Q: The target is a DUF2093 domain-containing protein from Alphaproteobacteria: MSDFSFDKEFQGEAILEYGDSDFIILKAGAFVRCAVTNDPIQLDQLRYWNVDEQEAYKDVLVAKQRWIELNSEPGK

The starting antibody Fv, numbered sequentially along each chain, is: VH: QVQLVQSGAEVKKPGASVKVSCKASGYNLNRFAFHWVRQAPGQGLEWMGYILIKNDRAKYNEKFRGKATMTSDTSASTAYMELSSLRSDDTAVYYCAREEEYRIGLYYWGQGTTVTVSS VL: DIVMTQSPSTLSASVGDRVTITCKASQDIYSDLAWYQQKPGKAPKLLISDASSLVSGVPSRFSGSGSGTEFTLTISSLQPDDFATYFCQQAYDIELTFGQGTKLEIK

The two are predicted to dock like this:
């Protein structure tokens, strides 16, 4: 059975503007998605992002790998 | 306990400009967008855009591009909206508003600023 | 733009009545819908967030339901304080849009 409370507890995805040490909430929500894995990241557990790409990452390993990928292009 | 206090009512002639202010107090002011919403007499609510007080960046509803200019003063925790080349159909109440943390919807509202444009 | 259409535009009702206001979105907005109450001369007051989440301090006779494109606000037993104009608003997009409003009048 789909619990009525469960369906109504689908909290929205936030939209953030990422800065060097902090983020600004453009649209309120409970989570953002990892740009690499598409996994949800609760806002109070969001620690890793790329300001230039405006991307969030679920953990440090994903963030490191993404950074390597972005910085491996010629002319960068 | 976030509070938004707006500047007082304005009466203007067509062609003039007006600058409405919204002074924010409370917590996390730099972490949220401040929205401007207008309401013409007897009409519904219309979103005009938002300003980020932290970095003075704005997003406009295309309808108001060129009419409204949103700015901010970070040290004064104040958002501004200037309306230029006023016309009688700019007569409205102008609200500033902000979301609360983790839930959509504009929870905090200023008291509104009535701008009347009459010849 | 996401167009929000409310019905009815005006609703006459008596104290104690159960009333329902409908809001339709021009596209899927999931549950990213808010409901507001506004009294003359006052700023709007947020009643419902995320389609069905009651804001703290709002009486439990207010409820919201729906997802996708169709949403309802229900007042289970109308009180004198409830005569006002009601607006829905989508927040799926960072560019917000409101329904045209529903005026709830005393019969």
């Amino acid at each position: 059975m789909s619990d009525f409370s469960f369906d109504k507890e689908f909290q929205g995805e936030a939209i953030l503007e990422y800065g060097d040490s902090d983020f600004i909430i453009l649209k309120a929500g409970a989570f953002v998605r990892c740009a690499v894995t598409n996994d949800p990241i609760q806002l109070d557990q969001l620690r890793y992002w790329n300001v230039d790409e405006q991307e969030a990452y679920k953990d440090v390993l994903v963030a490191k790998q993404r950074w390597i990928e972005l910085n491996s292009e010629p002319g960068k | 306990q976030v509070q938004l206090v707006q500047s007082g009512a304005e009466v203007k002639k067509p062609g003039a400009s007006v600058k409405v202010s919204c002074k924010a107090s409370g917590y996390n002011l730099n972490r949220f967008a401040f929205h401007w919403v207008r309401q013409a007499p007897g009409q519904g609510l219309e979103w005009m855009g938002y300003i980020l007080i932290k970095n003075d960046r704005a997003k406009y509803n295309e309808k108001f591009r060129g009419k409204a200019t949103m700015t901010s003063d970070t040290s004064a925790s104040t958002a501004y909206m200037e309306l230029s080349s006023l016309r009688s159909d700019d007569t409205a109440v102008y609200y500033c508003a902000r979301e609360e943390e983790y839930r959509i919807g504009l929870y905090y509202w200023g008291q509104g600023t009535t701008v009347t444009v009459s010849s | 733009d996401i167009v929000m259409t409310q019905s009815p535009s005006t609703l006459s009702a008596s104290v104690g009545d159960r009333v329902t206001i409908t809001c339709k979105a021009s596209q899927d907005i999931y549950s990213d819908l808010a409901w507001y109450q506004q009294k003359p001369g006052k700023a709007p007051k947020l009643l419902i967030s995320d389609a069905s989440s009651l804001v703290s301090g709002v009486p439990s006779r207010f409820s919201g339901s729906g997802s996708g494109t169709e949403f309802t606000l229900t007042i289970s037993s109308l009180q004198p304080d409830d005569f006002a104009t009601y607006f829905c608003q989508q927040a799926y997009d960072i560019e917000l849009t409101f329904g045209q409003g529903t005026k709830l009048e005393i019969k």

A: All structures and binding effects here are predicted by computation, not measured.

Q: What does light-chain I94Y do?

A: The starting design has no reliable pose, so Ile94's partners are unknown. The replacement is computed to be unfavorable. The pose stays unsettled, leaving no contacts to explain why.

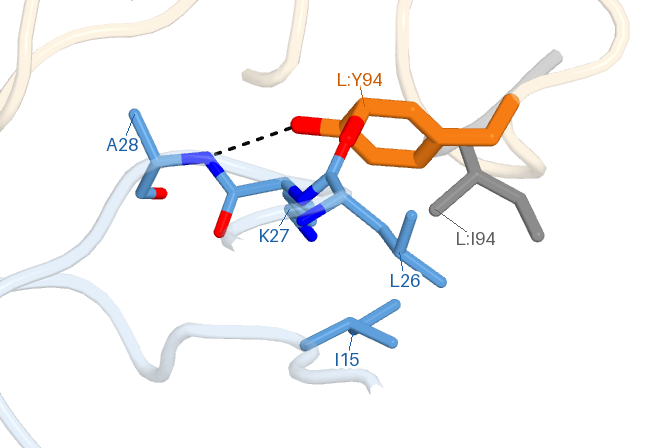
Light-chain I94Y, old side chain gray and new orange, with target Ile15, Leu26 and Lys27 in blue. Dashes in these pictures mark polar contacts in a single prediction; a bond that most other predictions lack is treated as absent in the text.

Q: And heavy-chain R31I?

A: Arg31 likewise has no assignable contacts. This candidate is computed to be neutral and still cannot be placed with confidence. The starting design remains the incumbent, the best so far.

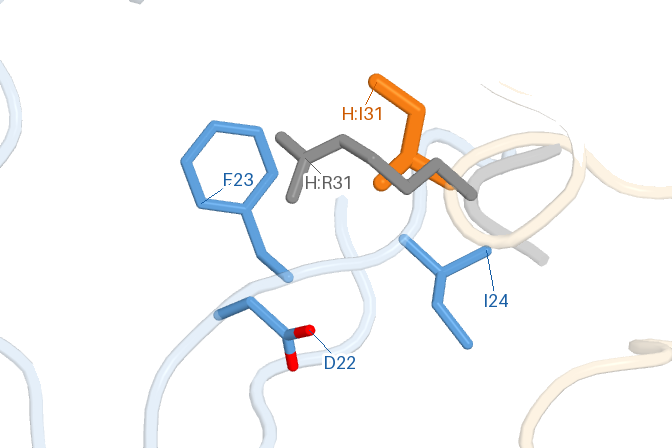
Heavy-chain R31I with target Asp22, Phe23 and Ile24.

Q: What about heavy-chain R31F?

A: From the same unplaced Arg31, the computed effect is neutral, so the incumbent stays. A pose does emerge, with Phe31 against target Asp22 and its backbone hydrogen-bonded to that of target Ile25.

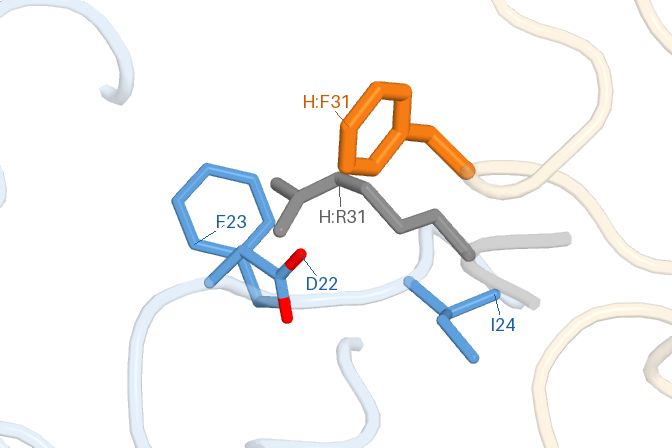
Heavy-chain R31F with target Asp22, Phe23 and Ile24.

Q: How does heavy-chain E101L fare?

A: Glu101 has no dependable contacts. The replacement is computed to be favorable and is carried forward. Leu101 only grazes target Phe4 and Ile25, so the benefit may come from removing a charge near hydrophobic residues.

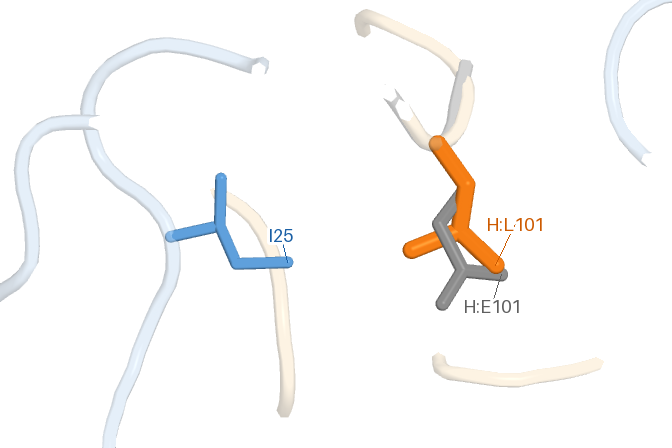
Heavy-chain E101L with target Ile25, the old binder overlaid on the new pose.

Q: What happens with heavy-chain Y27V and Y102D?

A: Tyr27 brushes target Ser2, while Tyr102, in CDR-H3, rests against target Lys8 and Ala30. The pair is computed to be unfavorable, and the pose becomes uncertain. Lost aromatic packing may be responsible, though neither replacement is isolated.

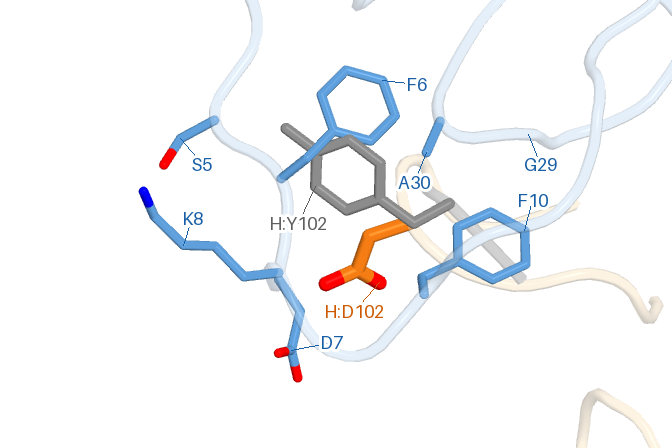
Heavy-chain Y102D with target Asp7, Lys8 and Ala30.

Q: And heavy-chain Y27F with light-chain A91G?

A: Tyr27 and Ala91 lightly touch target Ser2 and Lys27, respectively. This candidate is computed to be strongly unfavorable. No reliable pose remains, and such faint contacts do not explain so large a loss.

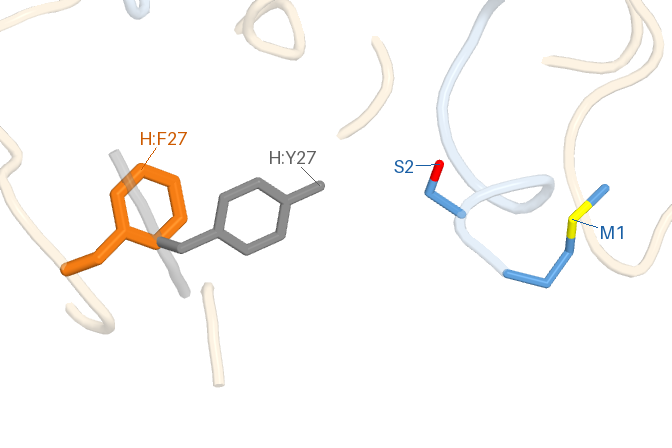
Heavy-chain Y27F with target Met1 and Ser2.

Q: What about heavy-chain I104P with light-chain Y92L?

A: Ile104 lies against target Lys27, and Tyr92 skims target Ile15 and Lys27. Computed to be favorable, this candidate becomes the incumbent. Pro104 meets target Phe10, while target Lys27 gains hydrogen bonds to the backbones of light-chain Ala91 and Leu92, plus contact with heavy-chain Glu99. Together, the replacements may let the lysine settle between the two CDR3 loops.

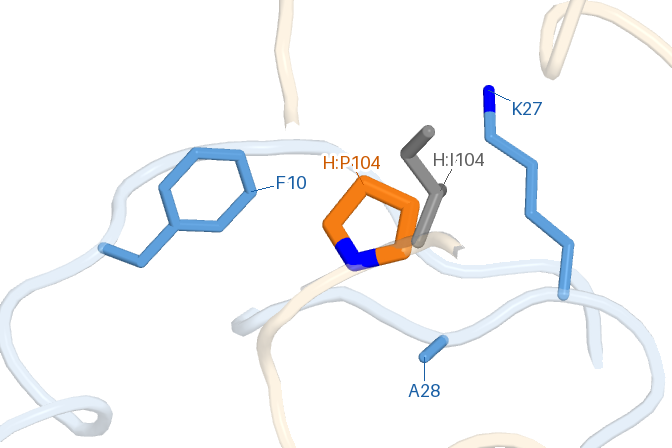
Heavy-chain I104P with target Phe10, Lys27 and Ala28.

Q: What does heavy-chain K54R do?

A: Lys54, in CDR-H2, leans on target Ile24. The replacement is computed to be unfavorable. Arg54 keeps that contact and adds a salt bridge to target Asp22, so the contacts do not account for the result.

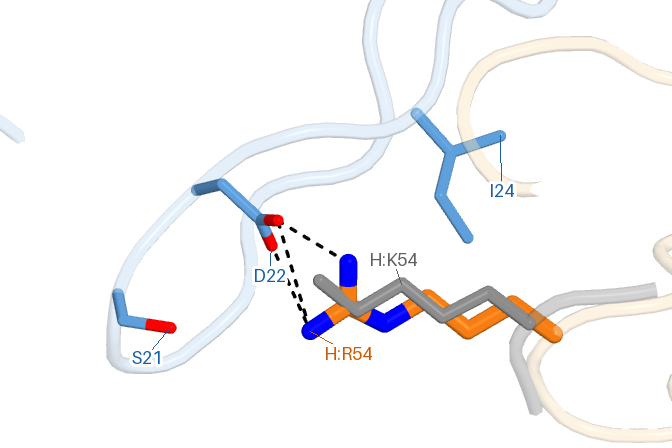
Heavy-chain K54R with target Ser21, Asp22 and Ile24.

Q: And heavy-chain Y102F?

A: Tyr102 now lies along target Asp7 and Lys8, with a hydrogen bond between its backbone and that of target Gly29. Removing the hydroxyl is computed to be unfavorable. Phe102 contacts target Phe4 and Ala30 instead, suggesting that tyrosine's polar tip helps keep the ring beside the charged helix residues.

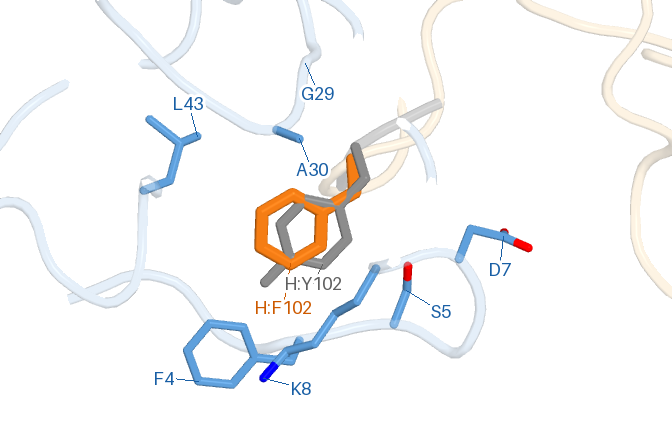
Heavy-chain Y102F with target Phe4, Asp7, Lys8 and Ala30.

Q: How about heavy-chain F32I with R103G?

A: Phe32 sits against target Ile25, and Arg103 forms a salt bridge with target Asp7. The combination is computed to be unfavorable. Ile32 still reaches target Ile25, joined by heavy-chain Leu101, but Gly103 makes only glancing contacts. Heavy-chain Glu99 and Tyr102 also lose their packing against target Lys27 and Lys8. The missing bridge and a looser loop are plausible causes, though F32I may contribute.

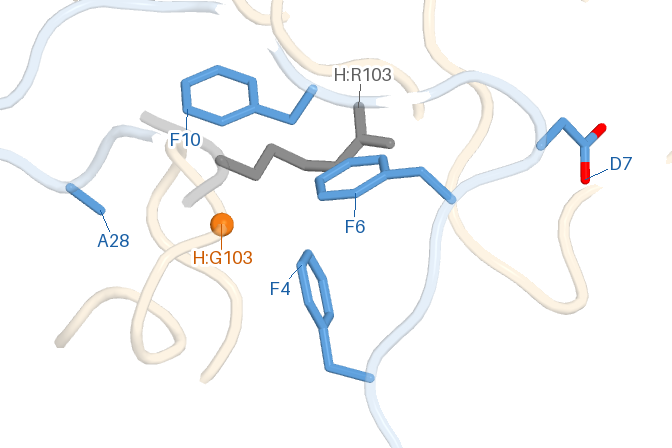
Heavy-chain R103G with target Phe4, Phe6, Asp7 and Ala28.

Q: What follows from heavy-chain R31S and R57F?

A: Arg31 hydrogen-bonds to the target backbone at Phe23 and Ile25, and Arg57 pairs with target Glu17. This candidate is computed to be unfavorable. Ser31 keeps only the Ile25 bond, Phe57 has no stable partner, and heavy-chain Asn55 loses its hydrogen bond to target Glu17. These polar losses probably outweigh a new contact between heavy-chain Tyr107 and target Phe4.

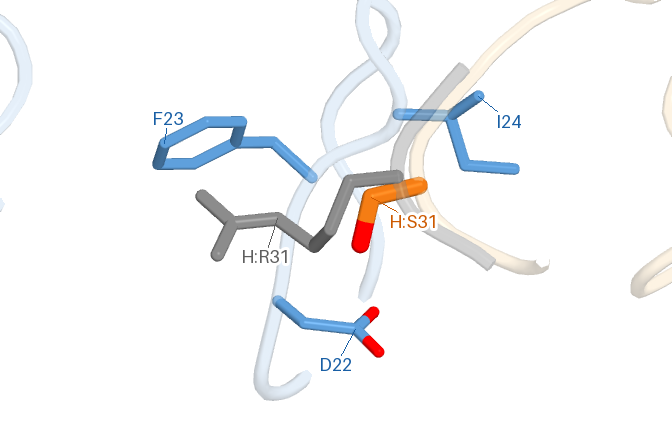
Heavy-chain R31S with target Asp22, Phe23 and Ile24.

Q: And heavy-chain F32I with E100S?

A: Phe32 contacts target Ile25, and Glu100 rests on target Phe4. The pair is computed to be unfavorable. Ile32 retains its partner, but Ser100 merely brushes target Asp3 and Ala28. Heavy-chain Glu99 and Tyr102 lose the same packing in both F32I candidates, so that shared replacement may be unsettling CDR-H3, although it never appears alone.

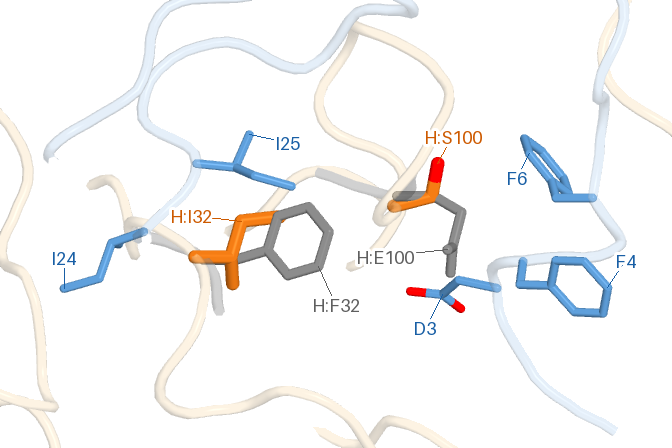
Heavy-chain F32I and E100S with target Asp3, Phe4 and Ile25.

Q: What about light-chain A91T and D93P?

A: The Ala91 backbone hydrogen-bonds to target Lys27, while Asp93 has no lasting contact. The result is computed to be strongly unfavorable, with no trustworthy pose. A branched threonine or a rigid proline could distort the stretch of CDR-L3 that holds the lysine.

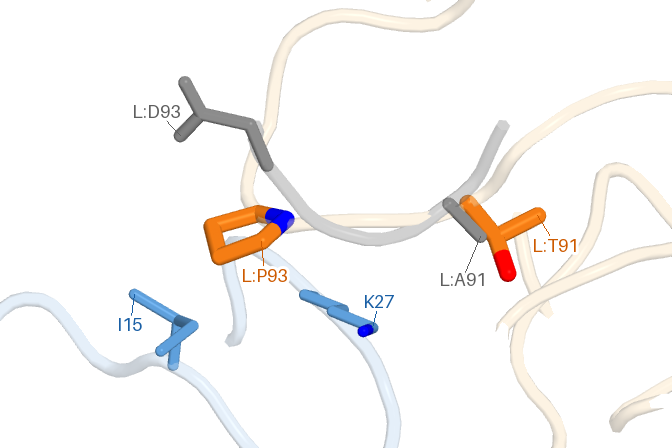
Light-chain A91T and D93P with target Ile15 and Lys27.

Q: How do heavy-chain E99M and P104F fare?

A: Glu99 lies against target Lys27 and Ala28, hydrogen-bonding to the latter's backbone, and Pro104 touches target Phe10. This candidate is computed to be unfavorable by a wide margin. Met99 preserves the packing but loses the bond. Phe104 leaves target Phe10 for Lys27 and forms a backbone hydrogen bond with target Ala28. That apparently cannot replace what glutamate and proline provide, though their shares are unclear.

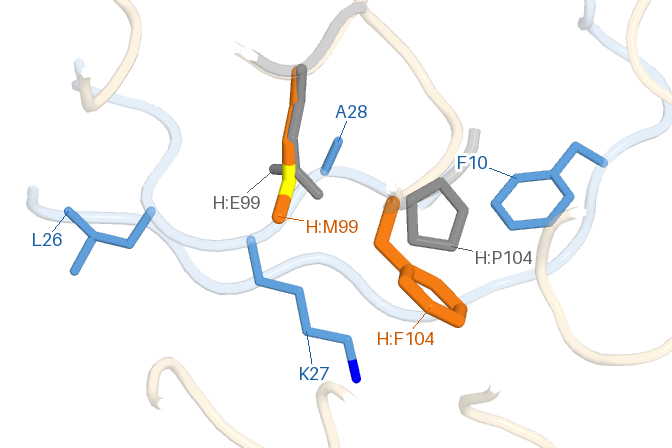
Heavy-chain E99M and P104F with target Phe10, Lys27 and Ala28.

Q: And heavy-chain R31K with light-chain I94V?

A: Arg31 bonds to the backbone of target Phe23 and Ile25, while Ile94 covers target Ile15 and Leu26. The pair is computed to be favorable and joins the incumbent. Those contacts all persist, and Lys31 adds packing and a salt bridge with target Asp22. The bridge may explain the gain, but the smaller valine could also help.

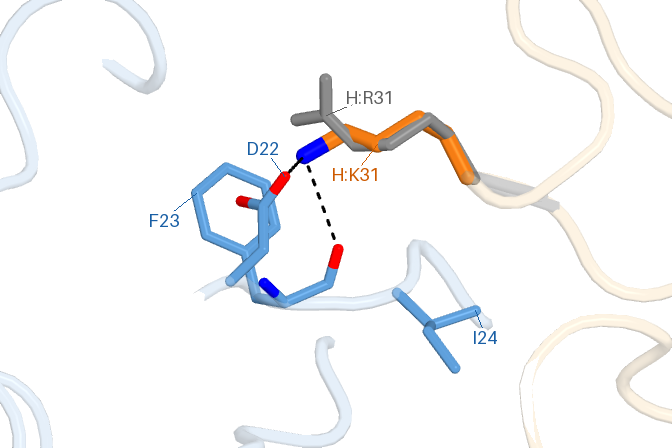
Heavy-chain R31K with target Asp22, Phe23 and Ile24.

Q: What about heavy-chain K54A with light-chain D93T?

A: Lys54 rests on target Ile24, and Asp93 now grazes target Ile15 and Lys27. The combination is computed to be unfavorable. Ala54 scarcely reaches target Ile24 and Thr93 has no steady partner, so losing lysine's long hydrocarbon stem may matter.

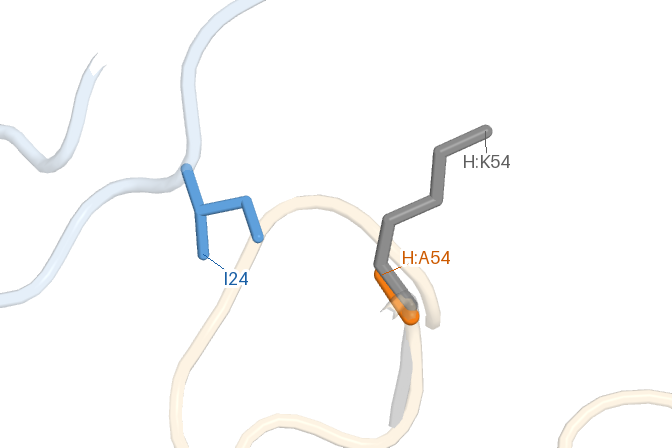
Heavy-chain K54A with target Ile24.

Q: And heavy-chain K54I with Y102L?

A: Lys54 contacts target Ile24, while Tyr102 spans target Asp7, Lys8 and Ala30 and shares a backbone bond with target Gly29. This candidate is computed to be strongly unfavorable. Ile54 keeps its partner, but Leu102 retains only target Ala30, and heavy-chain Glu100 loses target Phe4. That fits a preference for tyrosine at 102, without excluding a cost from K54I.

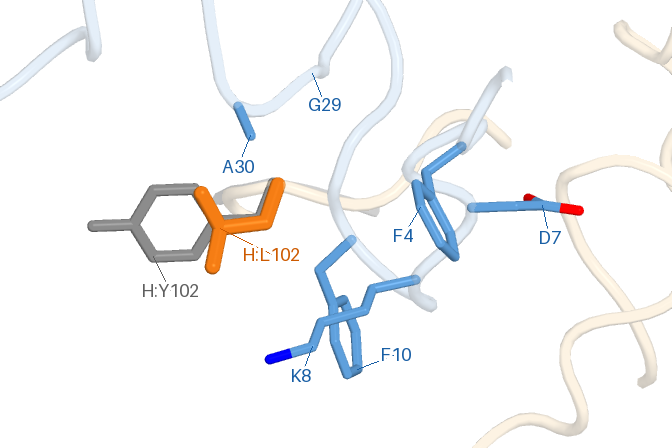
Heavy-chain Y102L with target Asp7, Lys8, Gly29 and Ala30.

Q: Which candidate is best overall?

A: The incumbent carrying heavy-chain R31K, E101L and I104P with light-chain Y92L and I94V. It is computed to be far more favorable than the start, with moderate confidence in its modelled interface. Its sequence is: VH: QVQLVQSGAEVKKPGASVKVSCKASGYNLNKFAFHWVRQAPGQGLEWMGYILIKNDRAKYNEKFRGKATMTSDTSASTAYMELSSLRSDDTAVYYCAREELYRPGLYYWGQGTTVTVSS VL: DIVMTQSPSTLSASVGDRVTITCKASQDIYSDLAWYQQKPGKAPKLLISDASSLVSGVPSRFSGSGSGTEFTLTISSLQPDDFATYFCQQALDVELTFGQGTKLEIK

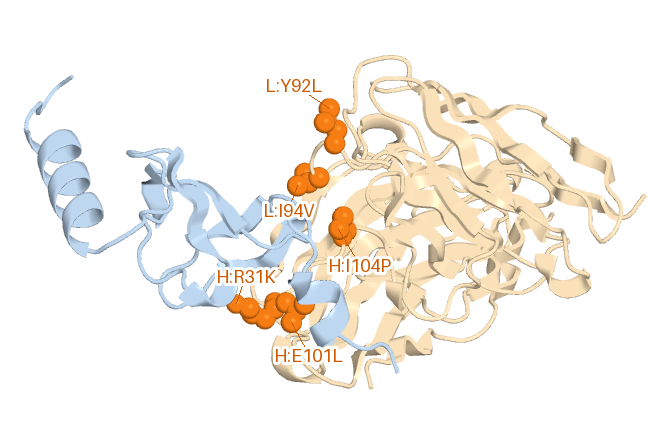
The final complex, target pale blue and binder pale orange, with side chains that differ from the start as orange spheres.

Q: What does this target want from a binder?

A: The predictions favor a grip on the target's stretch from Asp22 to Ala30. Heavy-chain Lys31 and Ala33 pair backbones with target Ile25, while hydrophobic heavy-chain Phe32, Tyr50 and Leu52 and light-chain Val94 cover target Ile24 through Leu26.

Complementary charges surround that core. Heavy-chain Lys31, Arg57 and Arg103 meet target Asp22, Glu17 and Asp7, respectively, and light-chain Asp32 and the light-chain Ala91 backbone hold target Lys27. In CDR-H3, the favored arrangement has hydrogen-bonding Glu99, Glu100 against target Phe4, uncharged Leu101, Tyr102 with its hydroxyl, and Pro104 against target Phe10.

The predictions argue against replacing heavy-chain Tyr102 or Lys54 and, on evidence from paired replacements only, against altering light-chain Ala91 or heavy-chain Phe32 or removing the bridging arginines. An added salt bridge does not by itself guarantee better predicted binding.